# Fitting a helical minibinder to Hcp1

A lone arginine stands out at this site on Hcp1, a protein from Betaproteobacteria. It is the site's only basic side chain, set among acidic and hydrophobic residues on strands and loops.

Here is the target: MAIGDIFLKVEGSRSGPIKGEAQDMLHKSEIDVLAWTWGMQGNASATATAASGRAGANQVALKELVVTKLVDRASTGLMSALRTNEPIKQAVLTARKAGGAKAVEYLTITLSNARISALELEGAGGGEQAAIERVSFAFQKITVEYRGQSESGGSSATSQFETDISPK

And here is our 85-residue starting binder: DVLRVLRRIQSTEAFRSADSRSVRMRLARIMFRYLPESHAIDFLAAIMSGDPEEMARVLERARIRDPERARDFREDLEELLEAIQ

The predicted pose of the binder on its target:
């Protein structure tokens, strides 16, 4: 899949939208994202089964969403949200394909009732200092949606995964 | 050659224009996908300073040993160039 666009929209409970610098017409003032990671880890190993004693969803560790972005005007709002432990009503990561008759937002990750748990800055030396930051989001619920692209360039079948971190 | 594709991207009106942020971000994402992270950060700094010679120096330092990854890297750059010219 060709490299497309990635945006993050963050809605703080007290501060409202934490605006970035994206210039896209559909995602104006959202955060341009360079890279992201999320995952889950099962404990099906022999050592995990001996120690666990719990079954079902409680045997799956949900990782935090980690976003790598350019330091931009959102950075100070994200720093403040971490420093004050501000509830994040919603964080939405959107990945969009380049190409087709219509742009397809093929992947959407929505975090509900989130908190910023870590923020790390890294700069490079030289002329103009470029800095990146990695922001980690803890959450109560995650929804992952995938949309395929039809021949006409619109979205086709949608599939969804959703889970909470609540004790089971 | 990856350097020749890069120089062509840098020469396009889309890359040089005042509203080139989308193109610059796509180029940066390609670097973060294929290069060791320290080199991708160096490349990003060169993008932000508008330093085409430093962009080239970063690619000279960043060697992709895996032939399949090197091909994919070049193809993604070529695809970006085709999309913006």
């Amino acid at each position: 899949m060709a490299i497309g666009d990635i945006f993050l929209k963050v809605e703080g409970s007290r501060s409202g939208p934490i605006k970035g610098e994206a210039q896209d017409m559909l995602h104006k003032s959202e955060i341009d994202v360079l890279a992201w990671t999320w995952g889950m880890q099962g404990n099906a190993s022999a050592t995990a089964t001996a120690a666990s004693g719990r079954a079902g969803a409680n045997q799956v560790a949900l990782k935090e969403l980690v976003v790598t972005k350019l330091v931009d005007r959102a950075s100070t709002g994200l720093m403040s949200a971490l420093r004050t432990n501000e509830p994040i009503k919603q964080a939405v990561l959107t990945a969009r394909k380049a190409g087709g008759a219509k742009a397809v937002e093929y992947l959407t990750i929505t975090l509900s009732n989130a908190r910023i748990s870590a923020l790390e800055l890294e700069g490079a030396g030289g002329g103009e200092q470029a800095a990146i930051e990695r922001v980690s989001f803890a959450f109560q619920k995650i929804t992952v949606e995938y949309r395929g692209q039809s021949e006409s360039g619109g979205s086709s079948a949608t599939s969804q995964f959703e889970t909470d971190i609540s004790p089971k | 050659d990856v350097l020749r594709v890069l120089r062509r991207i840098q020469s396009t009106e889309a890359f040089r224009s005042a509203d080139s942020r989308s193109v610059r971000m796509r180029l940066a994402r390609i670097m973060f996908r294929y290069l060791p992270e320290s080199h991708a950060i160096d490349f990003l700094a060169a993008i932000m300073s508008g330093d085409p010679e430093e962009m080239a120096r970063v690619l000279e330092r960043a060697r992709i040993r895996d032939p399949e990854r090197a091909r994919d890297f070049r193809e993604d750059l070529e695809e970006l160039l085709e999309a913006i010219q």

All the structures and effects we discuss come from computation, and none from experiment. Each round edits the binder and is compared with the working design, the best so far.

## Helix 2 and the acidic patch

Round 1 is Arg29Leu/Glu79Leu. The binder's Arg29, on helix 2, forms salt bridges with the target's Asp5 and Asp32, hydrogen bonds to the backbone of Gly4, Ile6 and Val33, and lies against Ile3 and Leu34. Glu79, on helix 5, touches the target's Ala2.

The pair is predicted to destabilize the complex greatly, and we drop it. The pose shifts, Leu29 keeps only the target's Leu34, and Leu79 finds no steady partner. Leucine offers neither charge nor side-chain hydrogen bonds, so the lost arginine network is the likelier cause.

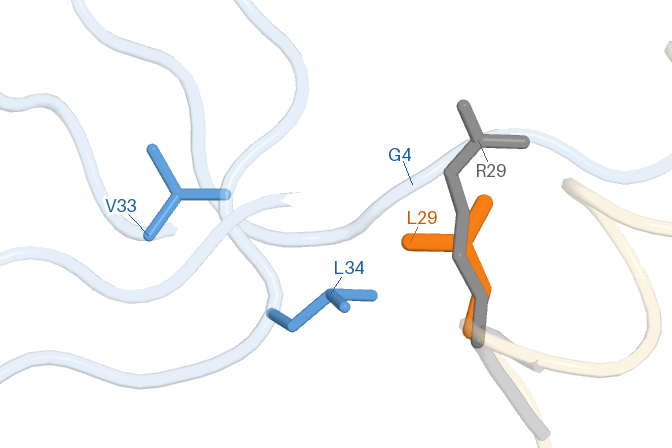
Arg29Leu near the target's Gly4, Val33 and Leu34, with the old binder overlaid on the new pose, the old side chain gray, the new one orange and target residues blue. In every panel, a dashed line is a polar contact in that particular model; the text goes by what most predictions agree on, which may be fewer bonds.

Round 2, Arg21Gly/Arg29Tyr, changes that same arginine along with Arg21, which pairs with the target's Glu21 and Asp32, bonds to the Glu21 backbone and touches Gln23.

This variant underperforms badly in silico. The binder cannot be placed reliably, so we have no new contacts to read. Removing two positive charges opposite an acidic patch is a plausible explanation.

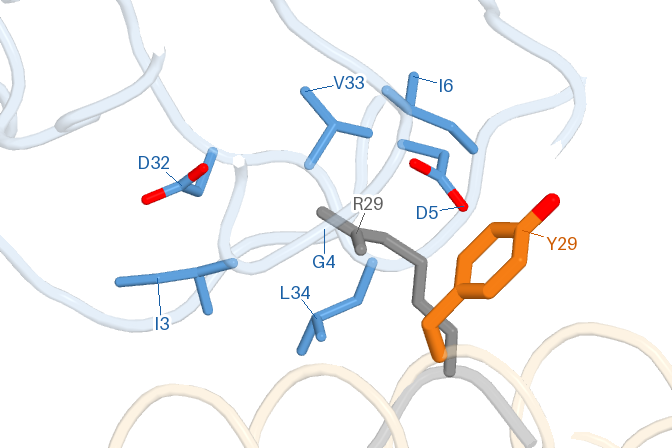
Arg29Tyr with the target's Ile3 to Ile6 and Asp32 to Leu34.

## Helices 2 and 3 across the strands

Round 3 brings Ser22Arg/Leu44Thr. Ser22 only grazes the target's Asp5, while Leu44, on helix 3, rests on the target's Leu70.

Together they are predicted to stabilize the complex, and both enter the working design. Arg22 still just grazes Asp5, and Thr44 sits lightly by the target's Leu34, Leu70 and Ile132. The binder's Met48 gains the target's Ala130, and its Glu37 no longer lies close to the like-charged Glu122. Perhaps the smaller threonine lets helix 3 settle, though we cannot separate the edits.

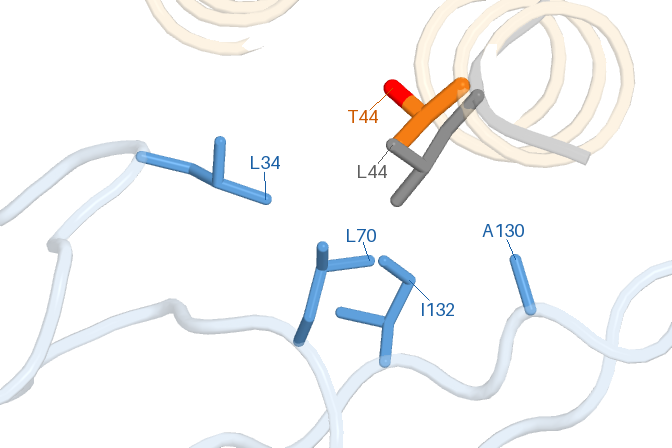
Leu44Thr among the target's Leu34, Leu70, Ala130 and Ile132.

In round 4 we have Arg7Glu/Met25Leu. Arg7, on helix 1, has no lasting target contact, and Met25 spans the target's Asp32 and Leu70.

Predicted stability is essentially unchanged, so neither edit is kept. Glu7 stays clear of the target, Leu25 retains only Asp32, and the binder's Ser49 picks up the target's Glu128. Methionine's longer reach seems dispensable.

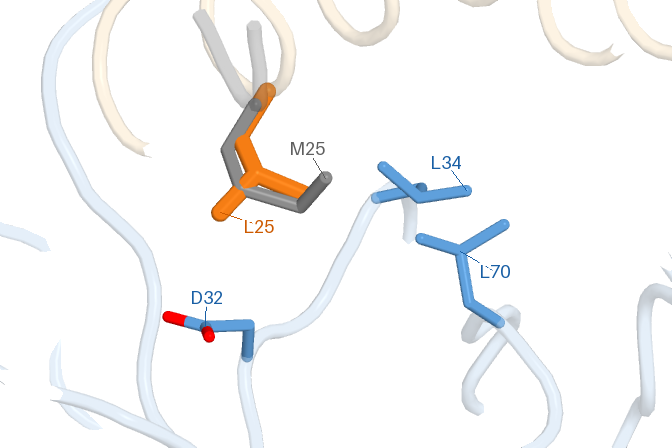
Met25Leu beside the target's Asp32, Leu34 and Leu70.

Round 5 is Arg21Ser/Tyr34Ile/Ile41Thr. Arg21 holds its two salt bridges, the binder's Tyr34 has no steady partner, and Ile41 leans on the target's Ile132.

In silico, the trio falls far short of the working design. Ser21 and Ile34 make no stable contact, Thr41 touches the target's Ala124 instead, and the binder's Arg26 and Arg33 both lose the target's Ile3. Missing salt bridges and a more polar residue on a hydrophobic patch could each contribute.

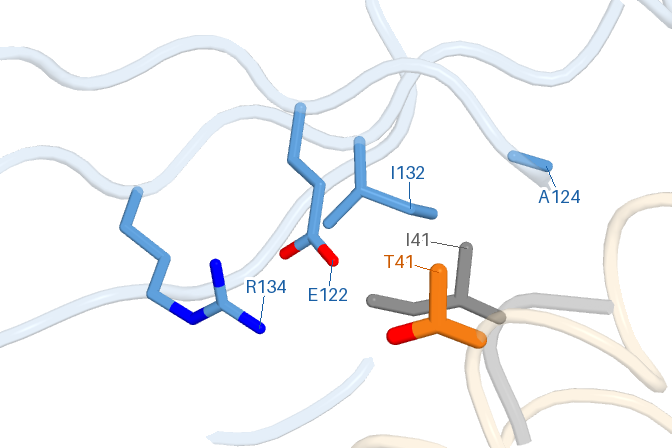
Ile41Thr with the target's Glu122, Ala124, Ile132 and Arg134.

Round 6 shortens three side chains: Glu37Asp/Ile41Val/Glu79Ala. Glu37, in a loop, pairs with that lone arginine, the target's Arg134. Ile41 touches the target's Ile132, and Glu79 its Ala2.

The result outperforms the working design in silico, and all three edits carry forward. Asp37 keeps the salt bridge, and Ala79 keeps Ala2. Val41, although smaller, now meets the target's Glu122, Gly123, Ala124 and Ile132, while the binder's Arg26 gains a salt bridge to the target's Asp5. Glycine and alanine leave a strand's backbone exposed, and valine may let the helix lie closer to it.

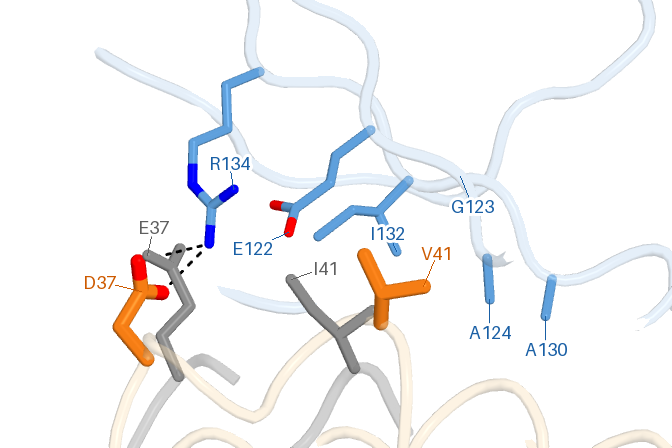
Ile41Val and Glu37Asp facing the target's Glu122 to Ala124, Ala130, Ile132 and Arg134.

Round 7, Val41Ile/Thr44Leu, restores two starting residues. Val41 has the four partners we just saw, and Thr44 rests on the target's Ile132.

A large destabilization is predicted, so valine and threonine stay. Ile41 loses Gly123, and Leu44 switches to the target's Leu70. The binder's Met48 lets go of Leu70, and its Phe32 loses the target's Ala35 and Thr68. The extra bulk probably props the binder away from the strands.

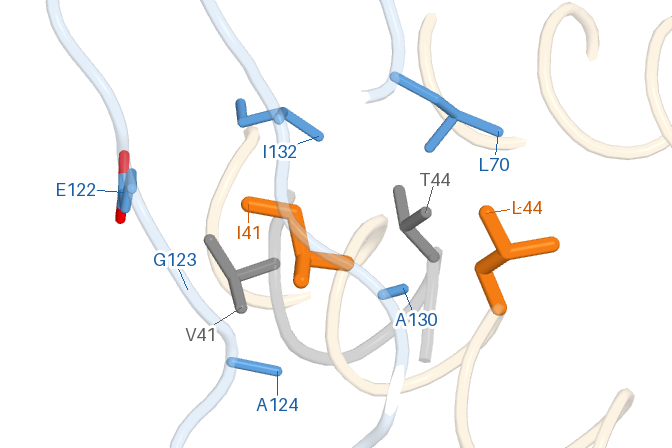
Val41Ile and Thr44Leu with the target's Leu70, Glu122 to Ala124, Ala130 and Ile132.

## Helix 5 and the target's N-terminus

Round 8 is Arg74Lys/Ala79Glu. Arg74 has no regular contact with the target, and Ala79 touches its Ala2.

The variant performs about equally in silico and is not adopted. Lys74 remains uninvolved, while Glu79 touches the target's Met1 and Ala2 and hydrogen bonds to their backbone. Bonds to an exposed chain end may do little more than replace bonds to water.

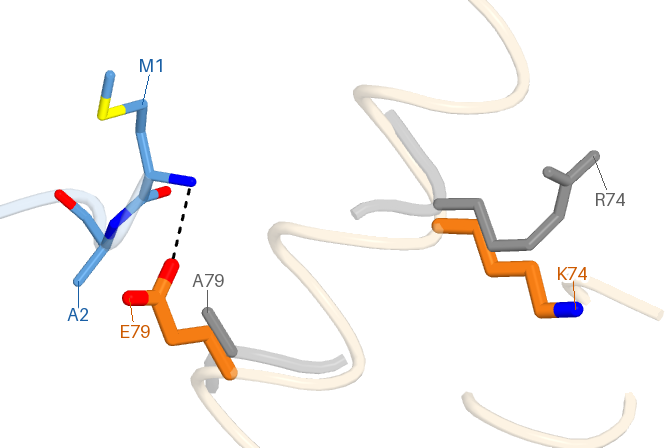
Ala79Glu and Arg74Lys, shown with the target's Met1 and Ala2.

## The salt bridges and their hydrophobic neighbors

Round 9 combines Arg26Pro/Val41Ser. Arg26 pairs with the target's Asp5, and Val41 covers the patch around its Gly123.

These edits are predicted to destabilize the complex severely. Pro26 merely brushes the target's Ile3, and Ser41 trades its packing for a hydrogen bond to the target's Arg134. Proline removes a charge and may distort helix 2, while serine probably leaves the patch poorly covered.

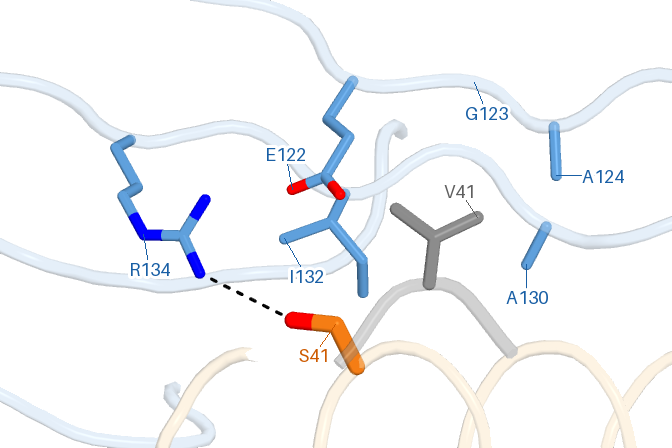
Val41Ser near the target's Glu122 to Ala124, Ala130, Ile132 and Arg134.

For round 10, take Arg29Gln/Asp37Glu/Val41Leu. Arg29 bridges the target's Asp5 and Asp32 and bonds to nearby backbone, Asp37 pairs with its Arg134, and Val41 has its four partners.

The design underperforms by a wide margin in silico. Glu37 preserves its salt bridge, but Leu41 reaches only Ile132. Gln29 keeps just the target's Val33 backbone and Leu34, and the binder's Arg21 loses the target's Glu21. Glutamine can donate hydrogen bonds but has no charge, and leucine may fit the flat patch poorly.

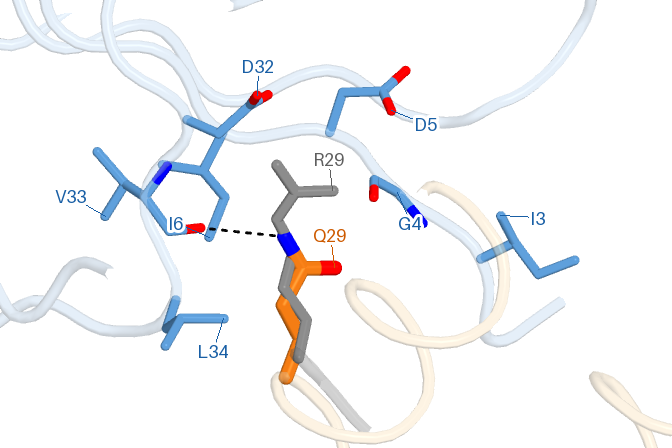
Arg29Gln with the target's Ile3 to Ile6 and Asp32 to Leu34.

Round 11 is Thr44Val/Ala45Ile. Thr44 lies on the target's Ile132, and Ala45 hardly reaches its Ala130.

The complex is predicted to be less stable. Val44 keeps Ile132 and Ile45 gains the target's Ala124, but the binder's Val41 loses both Gly123 and Ala124, and its Arg26 loses the bridge to Asp5. Since valine is about the size of threonine, crowding by Ile45 is the more natural suspect.

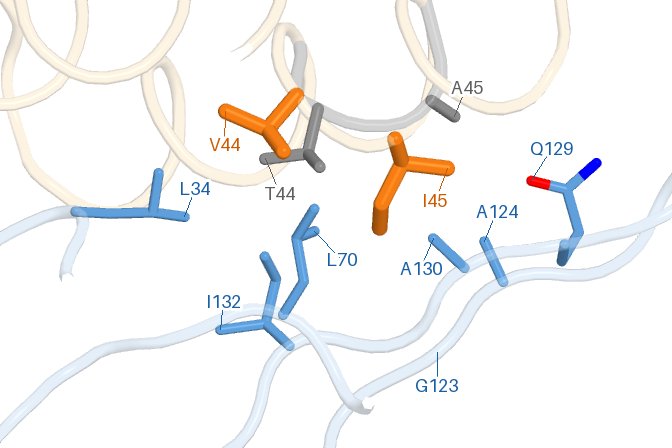
Thr44Val and Ala45Ile with the target's Leu34, Leu70, Gly123, Ala124, Gln129, Ala130 and Ile132.

Round 12 gives us Arg21His/Thr44Ala. Arg21 bridges the target's Glu21 and Asp32, and Thr44 contacts its Ile132.

This pair underperforms in silico. His21 hydrogen bonds to Asp32 and the Glu21 backbone and still touches the target's Gln23, but both salt bridges are gone. Ala44 only skims the surface. Histidine is mostly neutral and alanine may be too small, so either could be responsible.

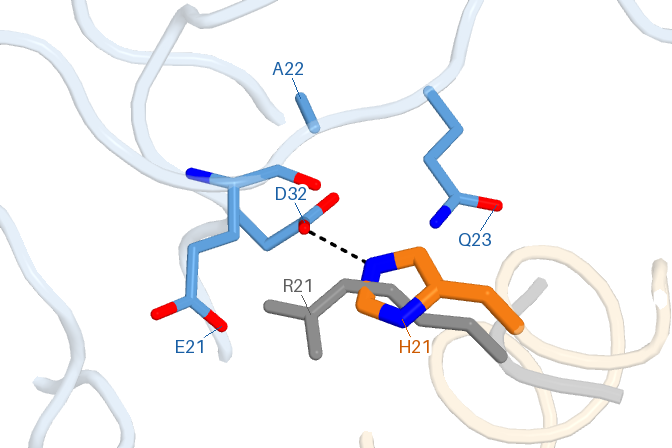
Arg21His beside the target's Glu21, Ala22, Gln23 and Asp32.

Round 13 is Arg21His/Phe32Ile/Arg33Pro. Arg21 has the same acidic partners, Phe32 covers the target's Leu34, Ala35 and Thr68, and Arg33 touches its Ile3.

Here the predicted destabilization is large. His21 scarcely meets Asp32, Ile32 keeps only Leu34, and Pro33 has no steady contact. The binder's Asp37 also loses the target's Arg134. Losing the broad ring and putting proline into helix 2 probably add to the missing charge.

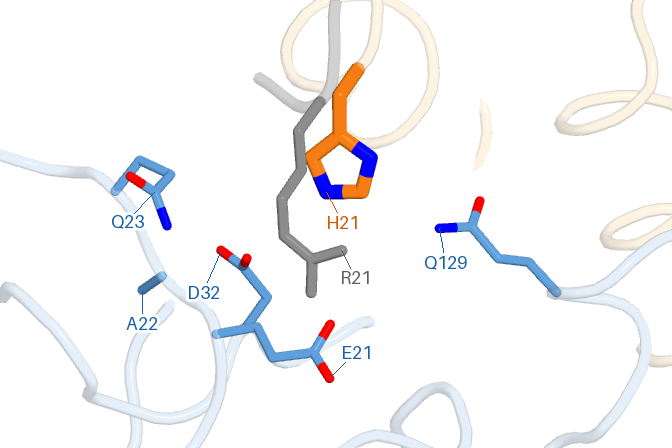
Arg21His with the target's Glu21 to Gln23, Asp32 and Gln129.

## Where helices 2 and 5 meet the target

Round 14 is Met25Leu/Ala83Leu. Met25 touches the target's Asp32 and Leu70, while Ala83, on helix 5, has no consistent partner.

The edits are predicted to stabilize the complex, and this becomes the working design. Leu25 again keeps only Asp32, and Leu83 reaches the target's Ile3. The binder's Arg26 also gains Ile3, and its Arg33 and Asp76 engage the target's Met1, although Arg21 gives up its packing and backbone bond. Met25Leu made little difference alongside Arg7Glu, which suggests that Leu83 helps by enclosing Ile3.

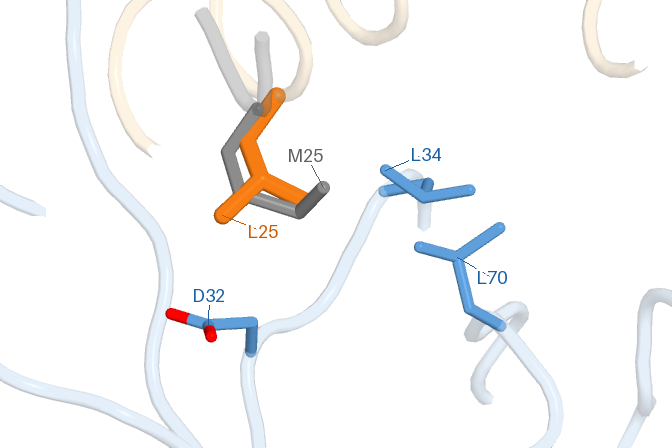
Met25Leu against the target's Asp32, Leu34 and Leu70.

Round 15 is Ala28Lys/Leu80Met. Ala28 sits just within reach of the target's Leu34, and Leu80 presses on its Ile3.

The variant strongly underperforms in silico and is discarded. Lys28 reaches the target's Leu70, but Met80 loses steady contact. The binder's Arg26 loses Ile3, Arg33 loses Met1, and Val41 loses Gly123. Lysine may crowd a hydrophobic spot while the cluster around Ile3 loosens.

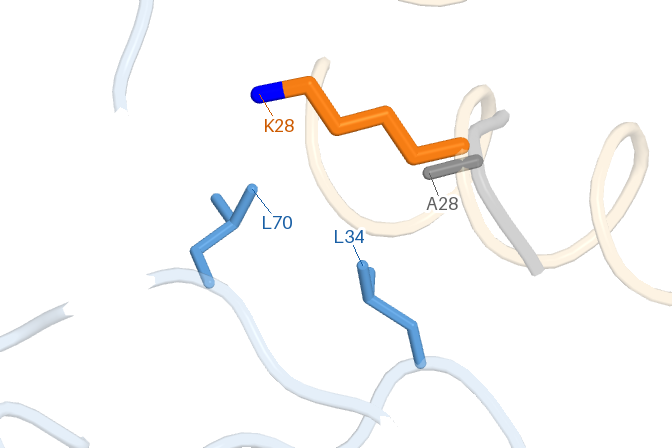
Ala28Lys next to the target's Leu34 and Leu70.

## What Hcp1 asks of a binder

The best design overall comes from round 14 and carries Ser22Arg/Met25Leu/Glu37Asp/Ile41Val/Leu44Thr/Glu79Ala/Ala83Leu. It far outperforms the start in silico, with a confidently predicted interface.

Its sequence is: DVLRVLRRIQSTEAFRSADSRRVRLRLARIMFRYLPDSHAVDFTAAIMSGDPEEMARVLERARIRDPERARDFREDLEALLELIQ

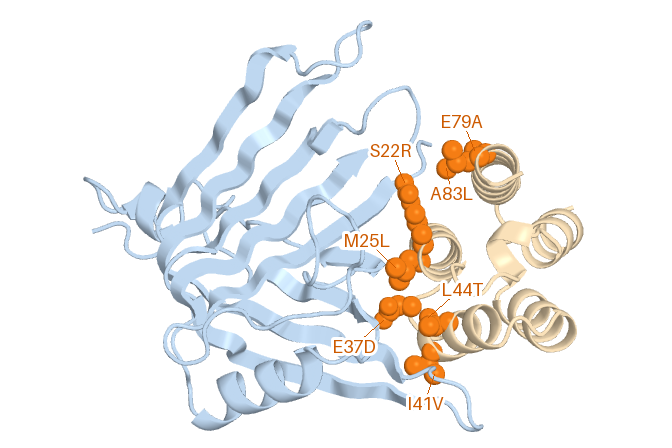
The whole final complex, with the target pale blue, the binder pale orange and side chains that differ from the start as orange spheres.

Since the edits came in groups, the lessons for single positions are inferences. The predictions favor arginines at binder positions 21, 26 and 29, facing the target's Glu21, Asp32 and Asp5, with Arg29 also bonding to exposed backbone. They favor an acid at 37 opposite the target's Arg134, and Phe32 across its Leu34, Ala35 and Thr68.

On helix 3, they favor a compact face: valine at 41 over the target's Gly123 and Ala124, threonine at 44 on its Ile132, and alanine at 45, with Met48 reaching its Leu70. On helix 5, they favor leucines at 80 and 83 around the target's Ile3.

What they discourage is neutralizing those arginines, putting proline in helix 2, adding bulk at 28, 41, 44 or 45, and making position 41 polar.